Student: How does a binder grip a site where greasy helix side chains lie beside an exposed strand and charged groups? The target is a 3-hydroxyacyl-ACP dehydratase from Bacteroidota, and the binder is a nanobody, numbered sequentially.

Target: MLKFIPQRYPVVMIDTLIDCNEKETRTSLTIEPDNMFSENGIFTEAGLMENIAQTAASKVGYECMLLNKPVPPGFIGAVKNLQVFQFPKVGDTINTRISIENEVFGITLISGSVFLNGQEIASAEMKIVLNGTTL

Starting nanobody: QVQLVESGGGLVQAGGSLRLSCVVSGSTIGKHVAGWYRQAPGKQRELVAAIPGDGTKHYVDSVKGRFTISKDNAKKTVYLQMNSLKPEDTADYFCNLLINVYRGEQVWGQGTQVTVSS

Co-folded model of the target and the binder:
């Protein structure tokens, strides 16, 4: 199911846009003690989903900046098939990668992977609907 | 609270080189997207180069191969090395720090003038 993914979500689940090119976007997040998606010192499934979604939003925002275009308020997308192999803890720094797998009829298929200490701890797929011929 | 101060502009003959510097106070720079923009008289401000975290540098086509963006996190300084300068590079050059790429929060410097004579 496709959902609206806002560019201006009130809780930010990325710290740094590390890299952004045509094939992949990478972000990092250090999980602070007061992170709202943490429970009993563990960063939750909802936190991982939000981190992946916000990595995609950061790609869109950065690419708009490079093209001197306004950042849209959001885009239509869905995170699906989330698999969590290990939950990160408060104090951990996670690195998230998304990459474009396919683009068909205005729909972009993105794969996402979350890493901790070089090891993949979660993976997901994301579909987004791009606005017209931009992006 | 965050302040950006550009320097290194000036008058240079075509084919020459300049190195612009942007010293940042009130923030670290390593996690932020840094950029250089320029504005020629009567034109809109345009992106020249950008560098996210410790990642892939982006350049507009008109400066590729001639300009290099870099940053020194320890010195809190963003650089633009400009080689093989052309008269069409004449503009005010502005440093930009994207404090929060997700929210679009930016800080701008006051600019430094580059004039390239033929």
């Amino acid at each position: 199911m496709l959902k609206f993914i806002p560019q201006r979500y009130p809780v930010v689940m990325i710290d740094t846009l590390i890299d952004c090119n045509e094939k992949e976007t990478r972000t990092s997040l250090t999980i602070e003690p007061d992170n709202m998606f943490s429970e009993n010192g563990i960063f939750t499934e909802a936190g991982l989903m939000e981190n992946i979604a916000q990595t995609a939003a950061s790609k869109v925002g950065y690419e708009c900046m490079l093209l001197n275009k306004p950042v849209p308020p959001g885009f239509i997308g869905a995170v699906k098939n989330l698999q969590v192999f290990q939950f990160p803890k408060v104090g951990d720094t996670i690195n998230t990668r998304i990459s474009i797998e396919n683009e068909v009829f205005g729909i972009t298929l993105i794969s996402g992977s979350v890493f901790l200490n070089g090891q993949e701890i979660a993976s997901a797929e994301m579909k987004i609907v791009l606005n017209g011929t931009t992006l | 609270q965050v302040q950006l101060v550009e320097s290194g502009g000036g008058l240079v003959q075509a084919g020459g080189s300049l190195r612009l510097s942007c010293v940042v106070s009130g923030s670290t720079i390593g996690k932020h997207v840094a950029g250089w923009y320029r504005q020629a008289p009567g034109k809109q401000r345009e992106l020249v180069a950008a560098i996210p975290g410790d990642g892939t540098k982006h350049y507009v086509d008109s400066v590729k191969g001639r300009f290099t963006i870099s940053k020194d996190n320890a010195k809190k300084t963003v650089y633009l090395q400009m080689n093989s300068l052309k008269p069409e590079d004449t503009a005010d050059y502005f440093c930009n720090l994207l404090i929060n790429v997700y929210r679009g929060e930016q800080v701008w410097g006051q600019g430094t003038q580059v004039t390239v004579s033929s």

Tutor: It has to cover nonpolar surface while giving polar groups partners. At the start, the binder's CDR2 hydrogen-bonds to the target strand at L17, I18 and D19, while CDR3 reaches the helix at Q54 to Y62 and the loop around R8. All structures and outcomes here are computed, with no experimental check. Each step is compared with the parent, the best design so far. Changes are always in the binder, and the residues they touch are the target's.

Student: How would you rate K31T in CDR1 with Y102H in CDR3?

Tutor: Very harmful, most likely. K31 rested against T16, and Y102 lay along Q7 to Y9, Q54 and A57, hydrogen-bonding to the loop backbone. The variant has no reliable pose, so its contacts cannot explain the drop.

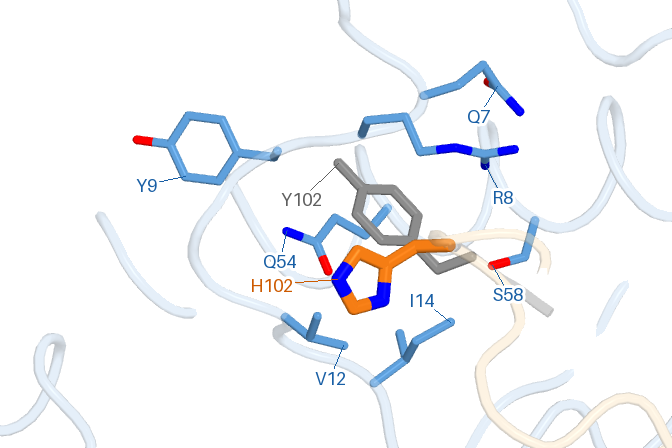
Y102H overlaid on the parent's pose near Q7, R8 and Q54, with the old side chain gray, the new one orange and target residues blue. Throughout, dashed lines are the polar contacts of just the one model drawn; a bond that most other predictions lack is treated as absent in the text.

Student: Should L98W and Y102L, both in CDR3, go into affinity maturation?

Tutor: Yes; they are predicted to boost binding. L98 only grazed M65, whereas W98 covers M65 and V71. L102 gives up tyrosine's hydrogen bonds and settles among I14, Q54, A57 and S58, a partly nonpolar hollow that may suit a compact aliphatic group. Either change could be responsible, and both enter the new parent.

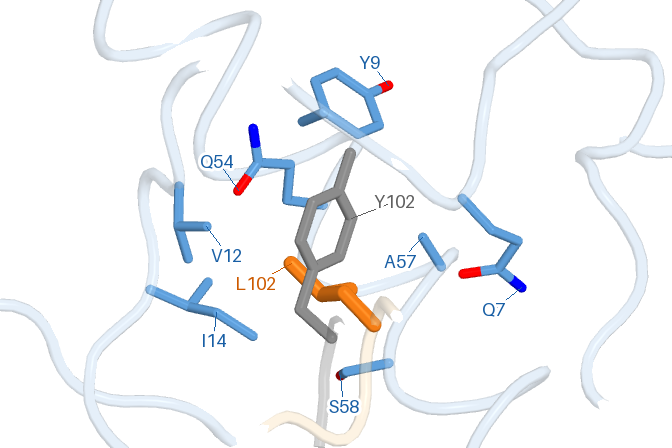
Y102L beside I14, Q54, A57 and S58.

Student: Any binding benefit from G53P in CDR2 with L102F?

Tutor: None; the pair is a predicted liability. P53 touches T16 and L17 but loses glycine's backbone hydrogen bond to L17, and proline has no amide hydrogen to donate. The binder's G55 also loses its bond to I18. F102 gains Q7 and V12 but leaves S58. Disrupted strand pairing is a plausible cause.

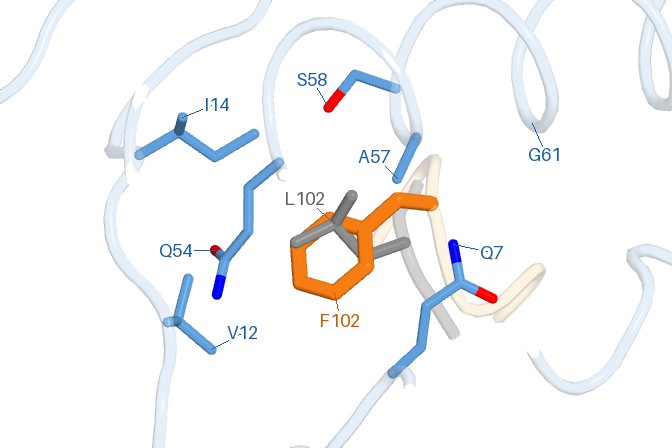
L102F among Q7, V12, I14, Q54 and A57.

Student: What is your rating of K31Q and G35F in CDR1, with G53Y and CDR3's V101A?

Tutor: Strongly harmful, by prediction. K31 skimmed the target, G35 had no stable contact, G53 bonded to L17, and V101 sat against S58, G61 and Y62. Replacing glycines with rings could cause crowding, but no trustworthy pose emerges to show it.

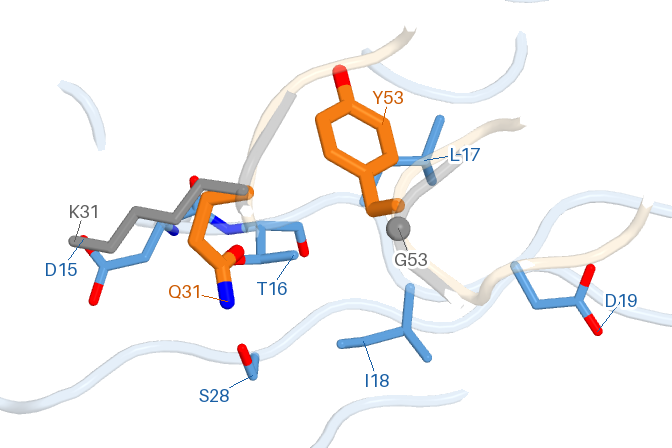
G53Y and K31Q overlaid on the parent's pose beside D15 to D19.

Student: Is A34G in CDR1, with P52A in CDR2, W98L and L102Y, worth keeping?

Tutor: No; it seems to undermine predicted binding badly. A34 had no steady partner, but P52 lay against L17, D19 and Y62, and the other changes undo the parent's gains. The new pose is too uncertain to assign blame.

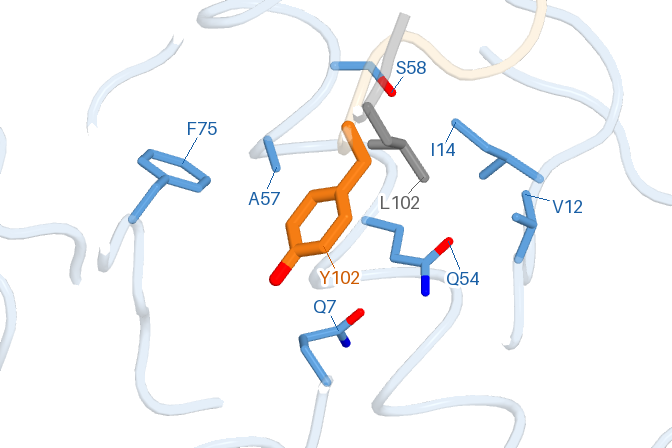
L102Y near I14, Q54, A57 and S58.

Student: Any gain from K31Y with G55H in CDR2?

Tutor: None; a large loss is predicted. Y31 rests on T16, which lysine only brushed. H55 lies against I18 and D19, but the backbone bonds to I18 from binder positions 54 and 55 disappear. Glycine may allow a turn that histidine cannot easily adopt.

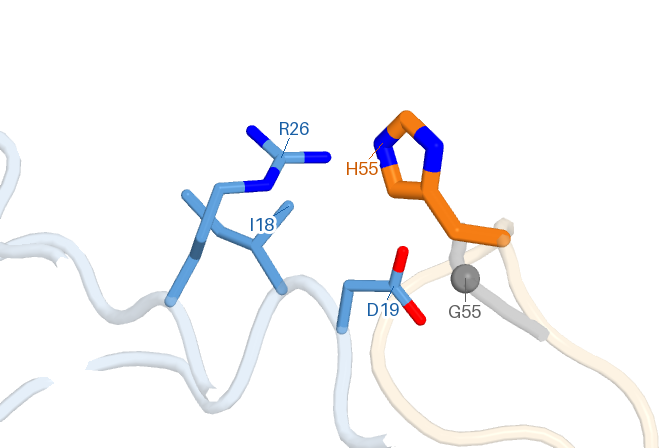
G55H beside I18, D19 and R26.

Student: How do G30S and V33I in CDR1 rate, alongside W98L and L102Y?

Tutor: Very harmful, most likely. Position 30 still just skims T16, and I33 adds L17 to its contacts with Y62 and M65. L98 loses V71, and Y102 loses I14 and S58. The binder's K31 gains a salt bridge to D15, which apparently cannot offset the thinner packing.

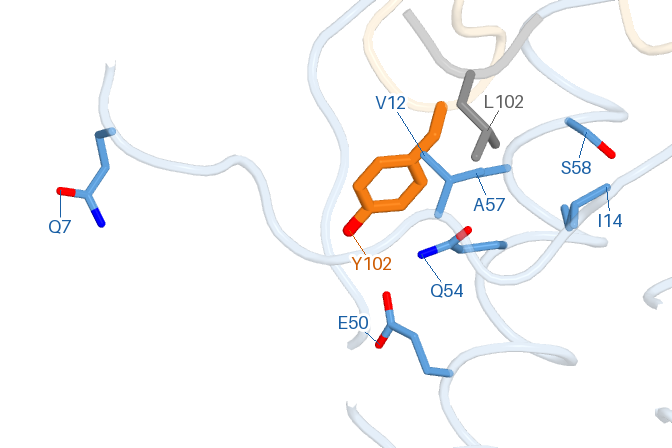
L102Y with I14, Q54, A57 and S58.

Student: Should P52L, G53A and D54S in CDR2 go forward, with Q106S in CDR3?

Tutor: Yes; modelled binding improves, and they make the new parent. L52 trades L17 for C20 while keeping D19 and Y62. A53 swaps the L17 bond for contact with I18. S54 keeps the backbone bond to I18 and adds hydrogen bonds to that backbone and to D19. S106 merely brushes M65. A hydroxyl plausibly suits acidic D19 better than another carboxylate, though no change is isolated.

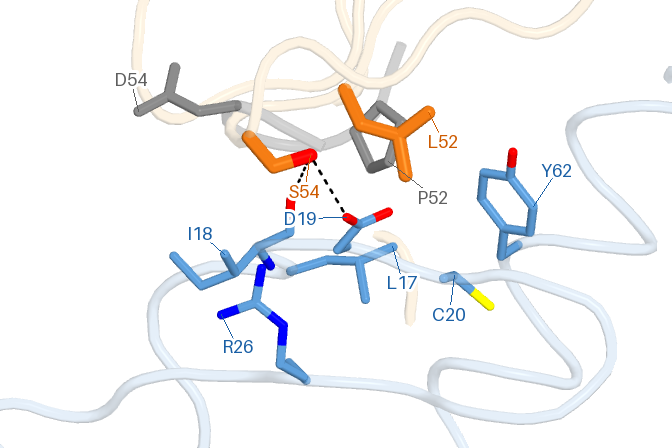
P52L and D54S along L17 to C20, with R26 and Y62.

Student: Any benefit from L52F and T56S in CDR2, with W98L and E105L in CDR3?

Tutor: None; predicted binding falls. F52 adds I18, and S56 keeps threonine's hydrogen bond to D19. L98 holds M65 but releases Y62 and L66, and L105 loses a faint touch on M65. The binder's framework Y37 also loses its bond to the M65 backbone. No single culprit stands out.

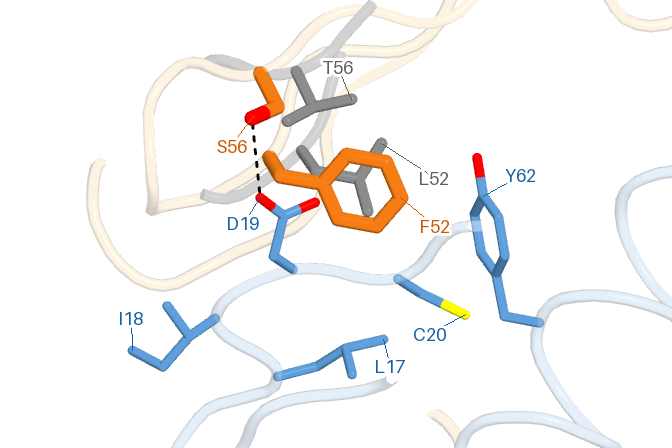
L52F and T56S near I18, D19, C20 and Y62.

Student: Rate L52M, V101H, L102F and E105F together.

Tutor: Severely harmful, in the prediction. M52 adds L17, but H101 gives up G61, Y62 and M65, touching only L17 and S58. F102 leaves S58, and F105 finds no steady partner. The rings may fit this helix face less well than valine and leucine.

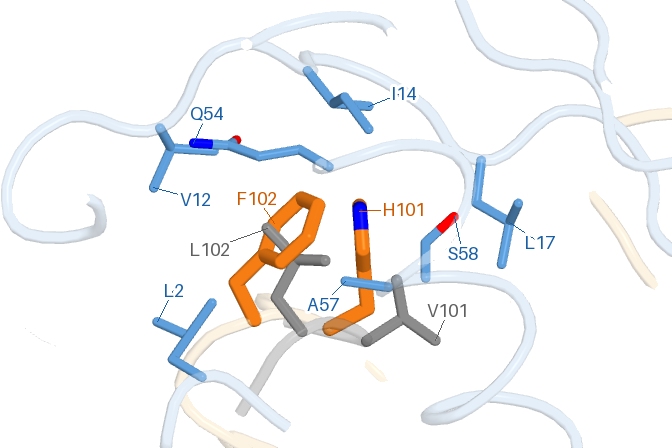
L102F and V101H near I14, L17, Q54 and S58.

Student: Would you take L52P, T56S, W98L and L102Y into maturation?

Tutor: No; they look likely to weaken binding. P52 loses C20 and Y62, L98 retains only M65, and S56 still bonds to D19. Y102 hydrogen-bonds to the backbone of P6 and Y9 but leaves S58. Those polar gains apparently do not repay the lost packing.

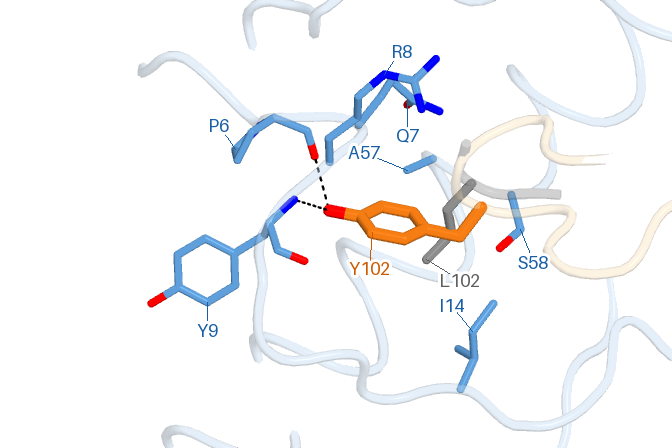
L102Y beside P6 to Y9, I14 and A57.

Student: Does binding gain from N96R and N100Q in CDR3?

Tutor: No benefit and no harm are predicted, so the parent stays. R96 reaches M65 and bonds to its backbone, where asparagine had no steady contact. Q100 trades a slight touch on M65 for V12. The contacts do not explain why these additions bring nothing.

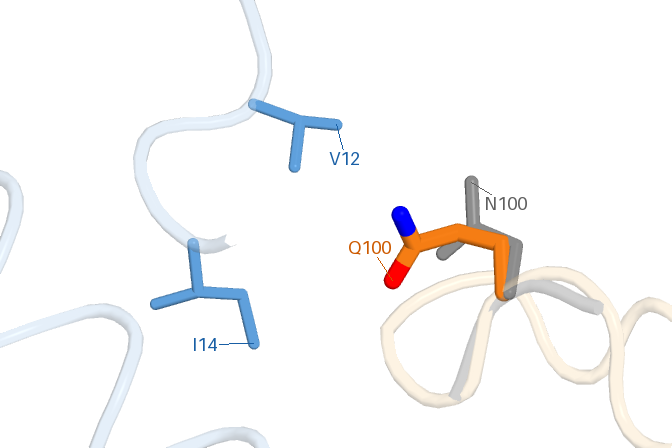
N100Q near V12 and I14.

Student: How would you judge S54L with W98Y?

Tutor: Very harmful, most likely. L54 still touches I18 but loses all of serine's hydrogen bonds to I18 and D19. Y98 keeps M65 without Y62 or L66. Leucine has no hydroxyl to offer the strand, which may account for part of the drop.

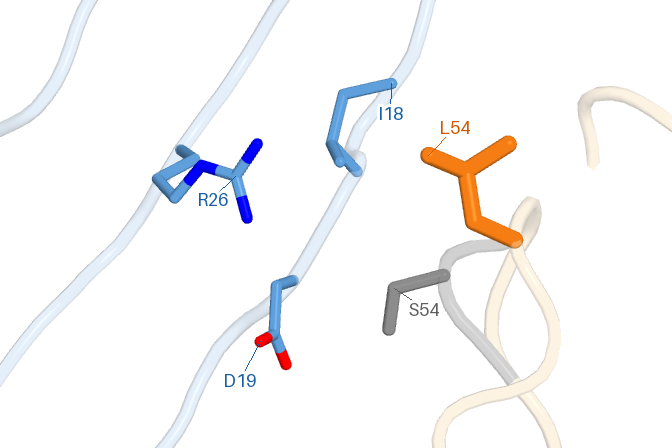
S54L beside I18, D19 and R26.

Student: Should L52I and L102H be carried forward?

Tutor: No; computed binding suffers greatly. I52 keeps leucine's partners and adds L17, while H102 trades I14 for V12. The binder's W98 also slips off Y62 and L66. A polar ring may be a poor partner for I14, though the changes cannot be separated.

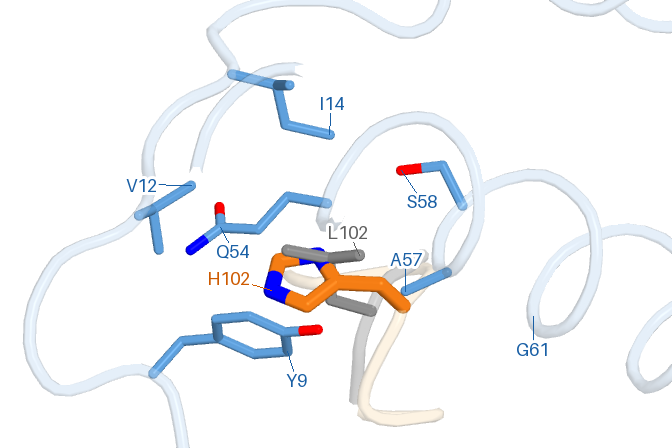
L102H among V12, I14, Q54, A57 and S58.

Student: Is anything gained by S54D with V101T?

Tutor: Nothing; they are a major predicted liability. D54 keeps the backbone bond to I18 and gains a salt bridge to R26, but loses serine's other hydrogen bonds and puts negative charge beside D19. T101 loses S58 and brings a hydroxyl to a largely nonpolar patch. Either could be costly.

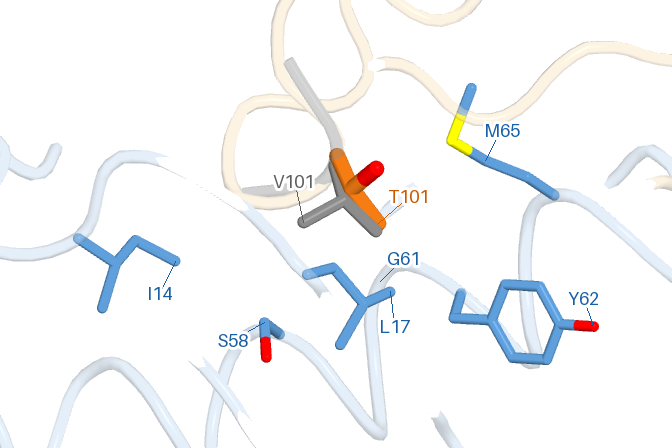
V101T near S58, G61, Y62 and M65.

Student: What is the rating for L52V, A53V, V101I and L102S?

Tutor: Strongly harmful, most likely. V52 loses C20, while V53 gains T16 and a backbone bond to I18. I101 trades G61 and M65 for L17. S102 hardly reaches the hollow that leucine filled, probably because it is too small and polar.

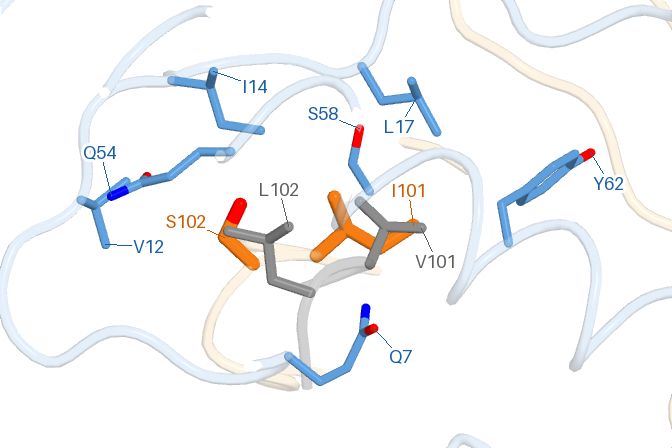
V101I and L102S near I14, L17, Q54, S58 and Y62.

Student: Do A53M and CDR3's G104Y belong in the maturation round?

Tutor: No; they are expected to reduce binding. M53 keeps I18 and adds a backbone bond there. Y104 reaches R8 and V71, where glycine only grazed M65 and V71. However, the binder's Y37 loses its M65 bond, L52 leaves C20 and W98 leaves L66, so the added bulk may shift the fit.

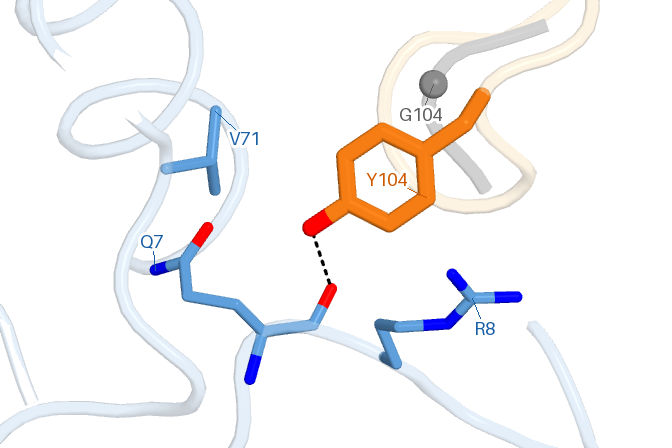
G104Y near Q7, R8 and V71, with the old binder overlaid on the new pose.

Student: Any benefit from T56S with W98L?

Tutor: Yes, a predicted benefit, and both are kept. S56 preserves the bond to D19. L98 touches only M65, yet the binder's V33 regains Y62 and M65, and Y37 closes against M65. The smaller side chains may let their neighbours settle. This pair also appeared in steps 9 and 11, so the setbacks there probably involve the accompanying changes.

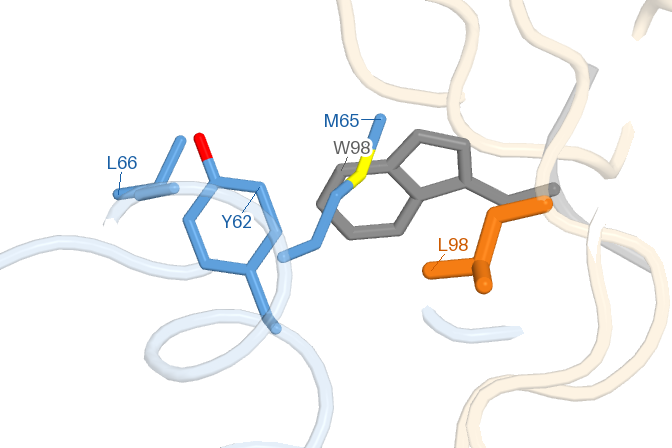
W98L beside Y62, M65 and L66.

Student: Which design is best overall?

Tutor: This last one, predicted to be far better than the start, with a confidently modelled interface. It carries P52L, G53A, D54S, T56S, Y102L and Q106S, and position 98 is leucine again.

Final nanobody: QVQLVESGGGLVQAGGSLRLSCVVSGSTIGKHVAGWYRQAPGKQRELVAAILASGSKHYVDSVKGRFTISKDNAKKTVYLQMNSLKPEDTADYFCNLLINVLRGESVWGQGTQVTVSS

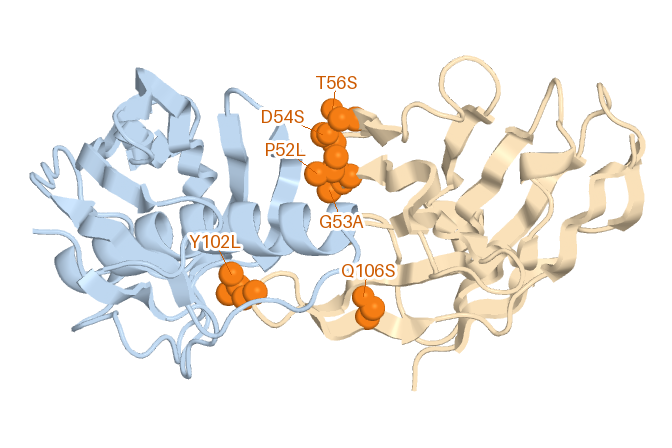
The final complex, with the target pale blue, the binder pale orange and side chains that differ from the start as orange spheres.

Student: So what does this target want from a binder?

Tutor: Along the target's strand, the predictions favor a compact CDR2: L52 against L17, D19, C20 and Y62, a small A53 on I18, serines at 54 and 56 hydrogen-bonding to D19, and glycine kept at 55. Across the helix, they favor moderate aliphatic side chains, with V101 over S58, G61 and Y62, and L102 among I14, Q54, A57 and S58. The binder's V33, Y37 and L98 cover M65, while L47 and H58 meet L66.

They disfavor designs with proline or bulk in the CDR2 turn, acid or leucine at 54, and rings or polar groups at 101 and 102. Since the changes always come in groups, these are patterns and not proven single-residue effects. Extra contacts alone do not reliably improve predicted binding, so preserve the strand's hydrogen bonds and the helix packing together.